Engineer: The target is an HTH marR-type domain-containing protein from Cellvibrionaceae: MKLKNRIELDSYFPYLLRAISAYIGRGTASTTVRTHGIGMREWRILALMGDRGAVTGKAISIDSGMDKGSVSRALKYLDEHGLICQCATGDWRSKPYDLSAEGARVYEELAASKRARADLLWSNLTKSERRQLISLLQKLKRNVNAVLSDLEQ

The starting design is an 88-residue minibinder: SERIREVKRQLDEAEDRYNAQGDAALAVYRRRKREIERSGLGEAEQKEAKAENSLELQRAWDVLEDEYGEERWALLGQLYYAKKAAAS

Predicted structure:
């Protein structure tokens, strides 16, 4: 029987993104968890701090797509392990978190391998294709965030 | 509409349950960490026990996130159609 309204998976972006994300996630968390106590949630937060400096829990949730509860728990976990601190100076309404000295050291240990893995995964793309892919993904990310926020309002 | 309010209430309840479960998993992790540190085990044995404790926490959070994600998406779908119906 021929299906009506079949979804062609090769051009269905949610399927493609999930498949790629699954490959990225396989085999990475166990070693880092065993050596540093850092799972994917913790790494996303440390990576964001390494890129942006001091950030609030709300900013983390918005930028990373992590739910507020998961961010809150991961921040508590990272703080208890001495990897982050509310060490920013200045006058703050909501005091941000930043990498501690130990957090920065751990970040640098992990960042090279994370970058190398990402480079391998898109090694078949030209520089121009990489720039276009990033542009399109950022555009999509902005729309998805807006649509979901409006729906929940 | 009453349907929109009901679905939003269900979303809030799902989130509360998820957060309570996530916090409970973290509390278990904290208790086990204290037990390991008070155990009298040598440094290498404590390091291995702490690594396993961390892996168990990550697995527990992974399960909770998957279950909550499925429930949340189902409820967001219901919300979409409830809003669509109220707008017509």

Where do they meet?

Analyst: Binder helix 1 lies along target D67, R73, K76, Y77, E80 and H81. Helix 2 runs from target V33 and R34, past R41 and E42, to L151, E152 and Q153 at the target's C-terminus. The structures, and every verdict on binding, are computed rather than measured.

Engineer: The first candidate has the mutations N19→Q, Y29→F and Q58→Y. Binder N19 hydrogen-bonds to target R73, Y29 contacts target Y77 and H81, and Q58 touches target V33, G39, R41 and E42. Does this reduce predicted affinity?

Analyst: Yes, sharply. No reliable pose emerges, so contacts cannot explain the loss, and no single mutation can be blamed. The starting design remains the current lead.

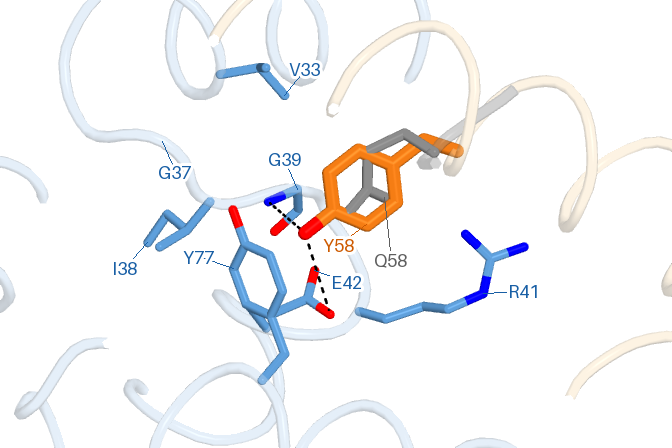
Q58→Y near target V33, R41, E42 and Y77, with the old side chain gray, the new one orange and target residues blue. In every panel, a dashed line is a polar contact in that particular model; only those that persist from model to model count as bonds in the text.

Engineer: Binder L76 rests against target L151 and E152. How does L76→F alter recognition?

Analyst: Predicted recognition is about unchanged, so leucine stays. The ring keeps target E152 and exchanges L151 for L148, perhaps an even hydrophobic trade.

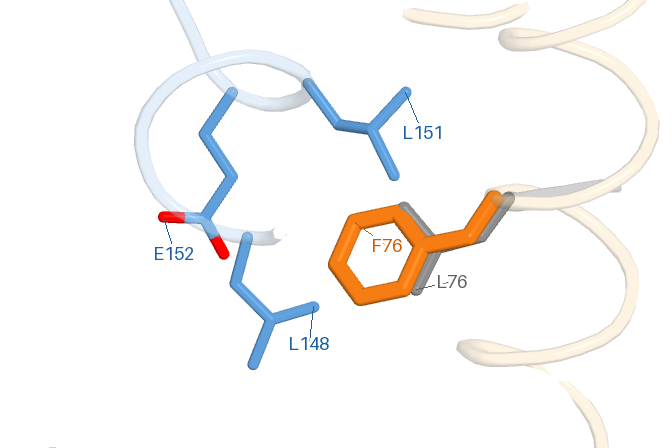
L76→F with target L148, L151 and E152.

Engineer: In helix 1, K8 hydrogen-bonds to the target's Q153 backbone, Y18 bonds to target D67 and R73, and L26 touches target K76. How do K8→R, Y18→W and L26→V alter the interaction?

Analyst: The modelled interaction is diminished. Arginine bonds to more of the target's terminal backbone, but tryptophan lies against target D67, S70 and R73 without hydrogen bonds, and valine meets R73 instead of K76. Binder W61 and L76 also lose some packing. Together, these losses may outweigh the new bonds.

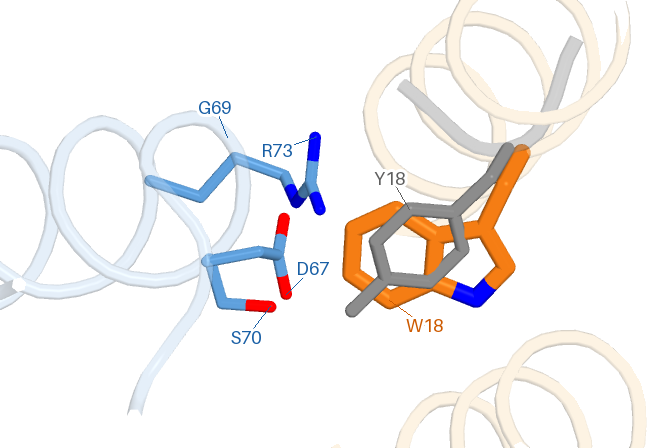
Y18→W with target D67, S70 and R73.

Engineer: Binder E65 lies against target R41, forms a salt bridge with it and hydrogen-bonds to target S70. Tell me if E65→Y compromises binding.

Analyst: No, predicted binding is intact, though the mutation is not adopted. Tyrosine still leans on target R41, which suggests that packing can compensate for the missing charge here.

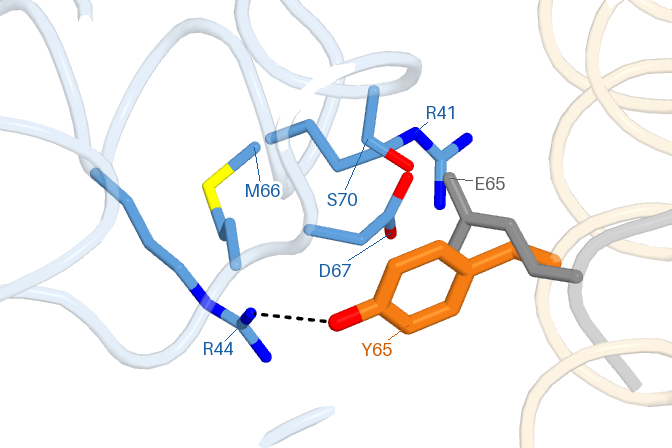
E65→Y with target R41, D67 and S70.

Engineer: Binder Q58 sits against target V33 and G39 and hydrogen-bonds to R41 and E42. Does Q58→H lose or gain affinity relative to the current lead?

Analyst: It gains predicted affinity and becomes the current lead. Histidine keeps target V33 and the bond to E42, gives up G39 and R41, and adds packing against E42 and Y77. A compact ring that can also hydrogen-bond seems to suit this partly polar spot.

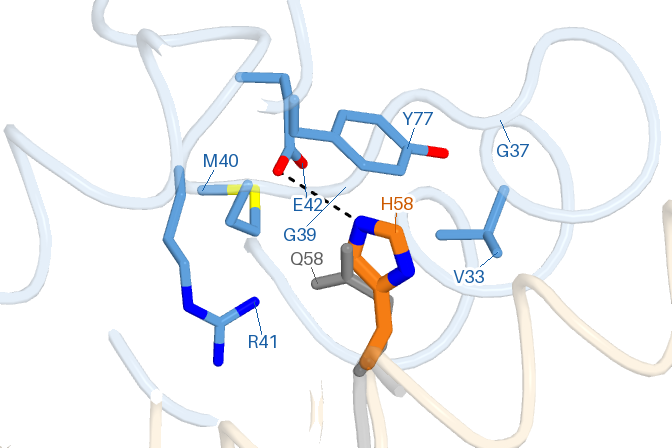
Q58→H with target V33, R41, E42 and Y77.

Engineer: Binder R30 and E52 form salt bridges with target E80 and R34, respectively. Is a candidate with R30→F and E52→T predicted to bind more strongly?

Analyst: No, it appears comparable and is not kept. Phenylalanine still touches target E80, while threonine has no lasting contact. Neither bridge seems essential, although a new one from binder K33 to target E80 may mask a cost.

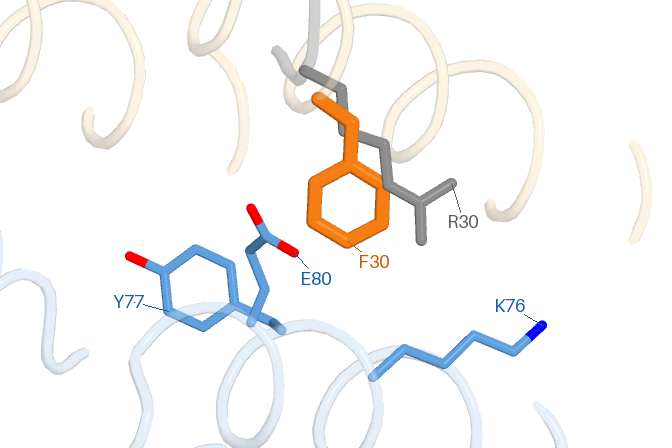
R30→F with target K76, Y77 and E80.

Engineer: Binder Y29 contacts target Y77 and H81, K33 grazes target H81, and E65 engages target R41 and S70. Do Y29→V, K33→E and E65→A reduce affinity?

Analyst: Yes, the predicted drop is large. Valine makes no steady contact, glutamate still only grazes target H81, and alanine hardly reaches target R41, which binder W61 also releases. Shortening two packing side chains probably thins the interface on both helices.

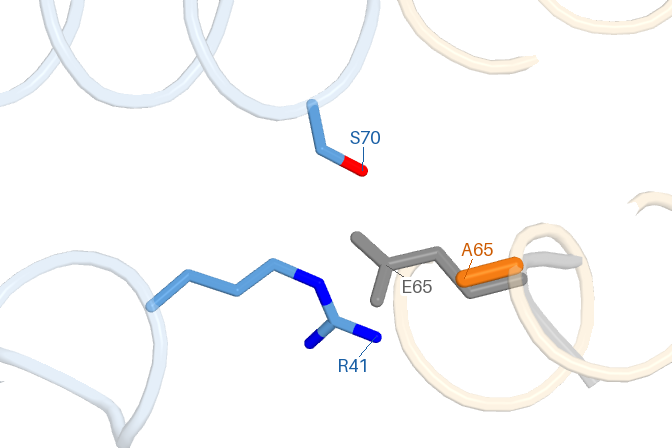
E65→A with target R41 and S70.

Engineer: Binder E65 pairs with target R41, L79 brushes target L151 and E152, and K83 bonds to the target's L151 backbone. How do E65→R, L79→M and K83→I alter recognition?

Analyst: Predicted recognition worsens greatly. Arginine brings positive charge close to target R41 and R44, methionine only brushes target L151, and isoleucine loses the backbone bond. Repulsion is a likely contributor, but its effect is not isolated.

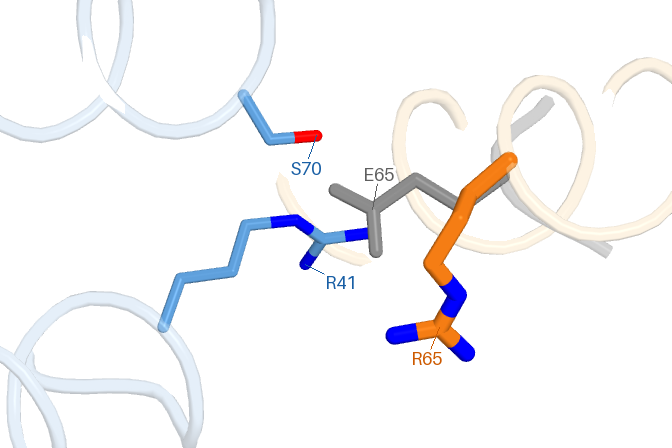
E65→R with target R41 and S70.

Engineer: In helix 2, E52 pairs with target R34, L55 touches target V33, and L57 meets target Y77. What do E52→I, L55→M and L57→A do to the interaction?

Analyst: The computed interaction is diminished. Methionine reaches both target V33 and R34, but isoleucine and alanine lose their partners. Since an earlier candidate tolerates losing that salt bridge, the missing leucine against target Y77 is a plausible cause.

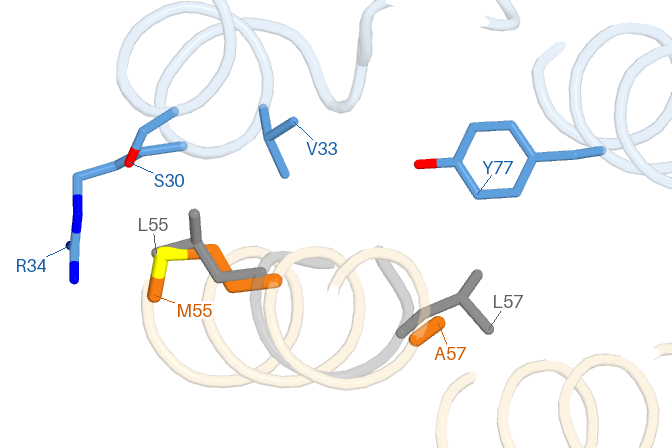
L55→M and L57→A with target V33, R34 and Y77.

Engineer: Binder K8 bonds to the target's Q153 backbone, and A51 touches target R34. Tell me if K8→F with A51→V compromises binding.

Analyst: It doesn't; predicted binding strengthens, and both join the current lead. Phenylalanine lies against target E152, and valine keeps target R34. Binder L79 and K83 now pack against target L151, and binder S54 bonds to target Y77. Larger nonpolar groups may seat both ends of the interface better, though neither mutation earns the credit alone.

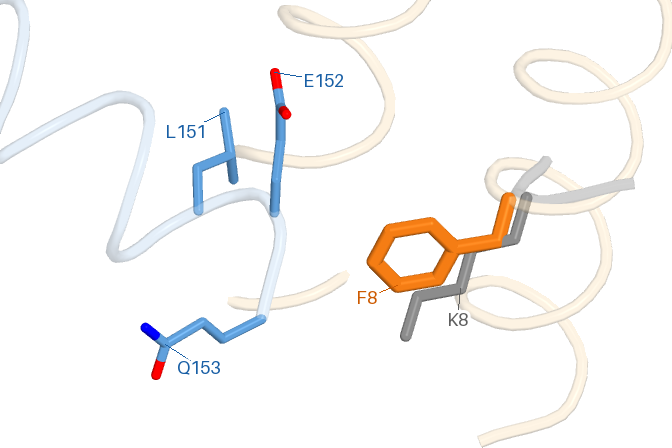
K8→F with target L151, E152 and Q153.

Engineer: Binder G22 scarcely reaches target R73. Does G22→A lose or gain affinity?

Analyst: Neither is predicted, so glycine stays. The methyl group meets target R73, while binder Y18 switches from target D67 to S70 and binder E65 loses its bond to that serine. These changes may cancel out.

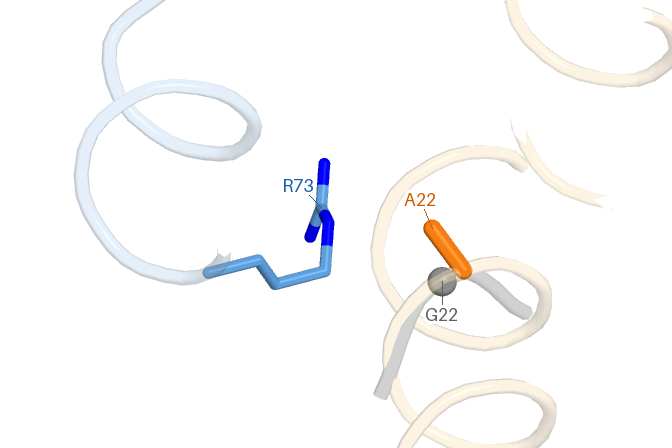
G22→A with target R73.

Engineer: Now G22→A, beside target R73, comes with L26→F and R30→H. Binder L26 touches target K76, and R30 pairs with target E80. Is this predicted to bind more strongly?

Analyst: Yes, it appears to, and all three enter the current lead. Alanine meets target R73, phenylalanine spans target R73, K76 and Y77, and histidine both touches and hydrogen-bonds to target E80. Alanine alone changes little, so the gain probably needs one or both rings, perhaps through broader coverage of this target helix.

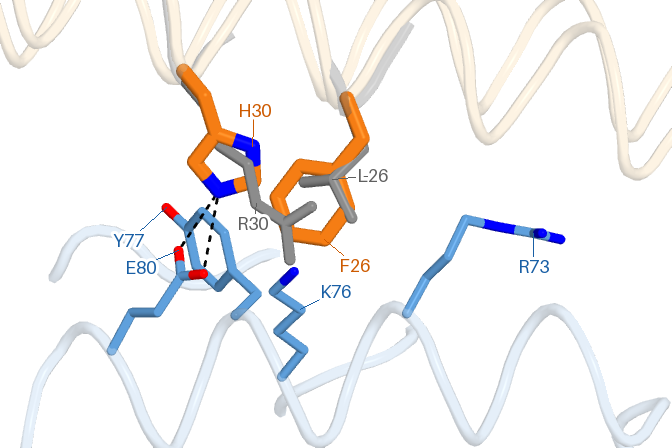
L26→F and R30→H with target R73, K76, Y77 and E80.

Engineer: Binder W61 rests against target R41 and R73, and E65 touches and pairs with target R41. Do W61→Y and E65→A reduce affinity?

Analyst: Yes, predicted affinity falls. Tyrosine keeps both arginines, but alanine hardly reaches target R41, and binder Y18 loses its bond to target R73. Since tyrosine is tolerated at binder position 65, lost bulk there may matter more than lost charge.

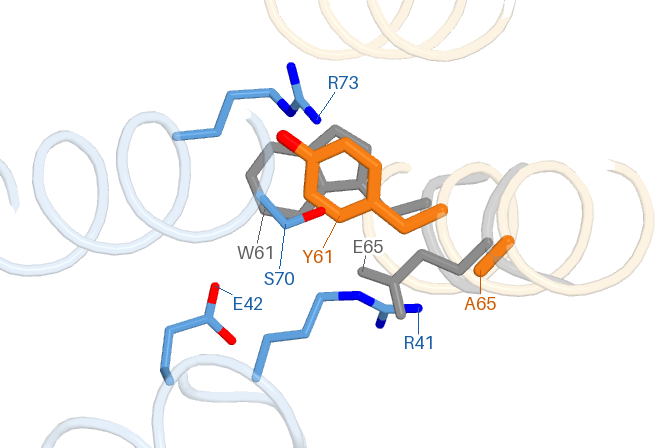
W61→Y and E65→A with target R41, S70 and R73.

Engineer: Binder F26 spans target R73, K76 and Y77, S54 bonds to target Y77, and K83 bonds to the target backbone at L151 and Q153. How do F26→L, S54→L and K83→I alter recognition?

Analyst: Modelled recognition is far worse. Binder L26 keeps only target R73, L54 meets target V33 instead, and I83 has no steady partner. Binder Y29 also loses its packing on target Y77 and its bond to H81. The cost probably comes from loosening several anchors at once.

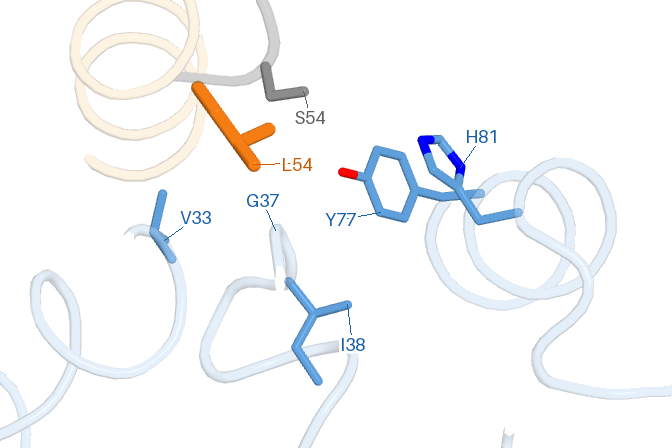
S54→L with target V33, Y77 and H81.

Engineer: Binder F26 covers that same patch, E52 pairs with target R34, and H58 contacts target V33, E42 and Y77. How do F26→I, E52→A and H58→Y alter the interaction?

Analyst: The predicted interaction is greatly diminished. Isoleucine and alanine make no lasting contacts. Tyrosine touches target V33, I38, G39 and E42 and hydrogen-bonds to the last two, but leaves Y77. Binder S54 and Y29 lose their hydrogen bonds too. Its new contacts apparently cannot offset these losses, many of them around target Y77.

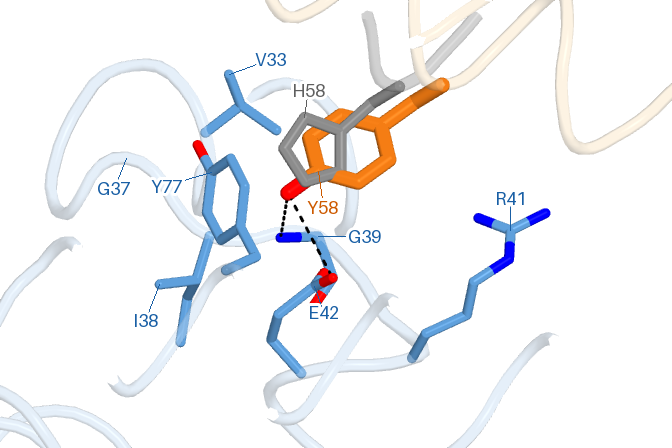
H58→Y with target V33, I38, G39, E42 and Y77.

Engineer: Which design comes out best overall?

Analyst: The one carrying K8→F, G22→A, L26→F, R30→H, A51→V and Q58→H, which is predicted to bind far better than the start, with a confidently modelled interface: SERIREVFRQLDEAEDRYNAQADAAFAVYHRRKREIERSGLGEAEQKEAKVENSLELHRAWDVLEDEYGEERWALLGQLYYAKKAAAS

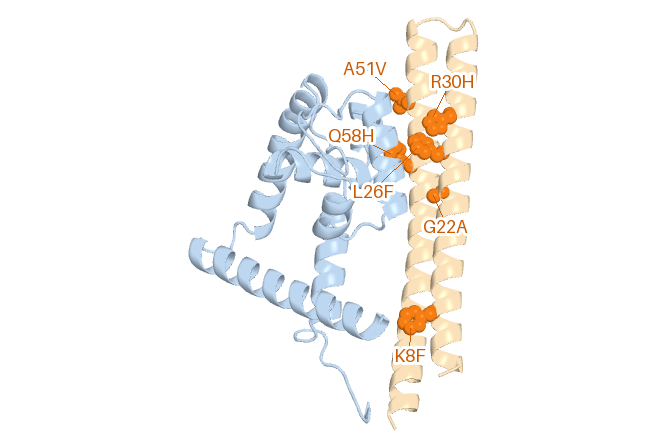
The final complex, with the target pale blue, the binder pale orange and side chains that differ from the start as orange spheres.

Engineer: What does this target want from a binder?

Analyst: The predictions favor surrounding target Y77 and R73. Binder H58, the only gain isolated by a single mutation, offers a compact polar ring that meets both target Y77 and E42. Aromatic F26 and Y29, nonpolar L57 and the small hydroxyl-bearing S54 complete the binder's hold on that tyrosine. Target R73 takes polar contacts from binder Y18, N19 and D23 and packing from A22, F26 and W61.

At target R41, the favored design has binder W61, acidic D62 and a side chain at 65 long enough to pack, with glutamate and tyrosine comparable. Binder F8, a large nonpolar residue at 76 and a hydrogen-bonding K83 hold the target's C-terminus, while binder V51 meets target R34. Salt bridges from binder positions 30 and 52 appear negotiable.

The predictions disfavor candidates with alanine or arginine at binder position 65, tyrosine at 58, valine or isoleucine at 26, shorter side chains at 29 or 57, leucine at 54, or isoleucine at 83. All of those come from combined mutations, so each warning is an inference.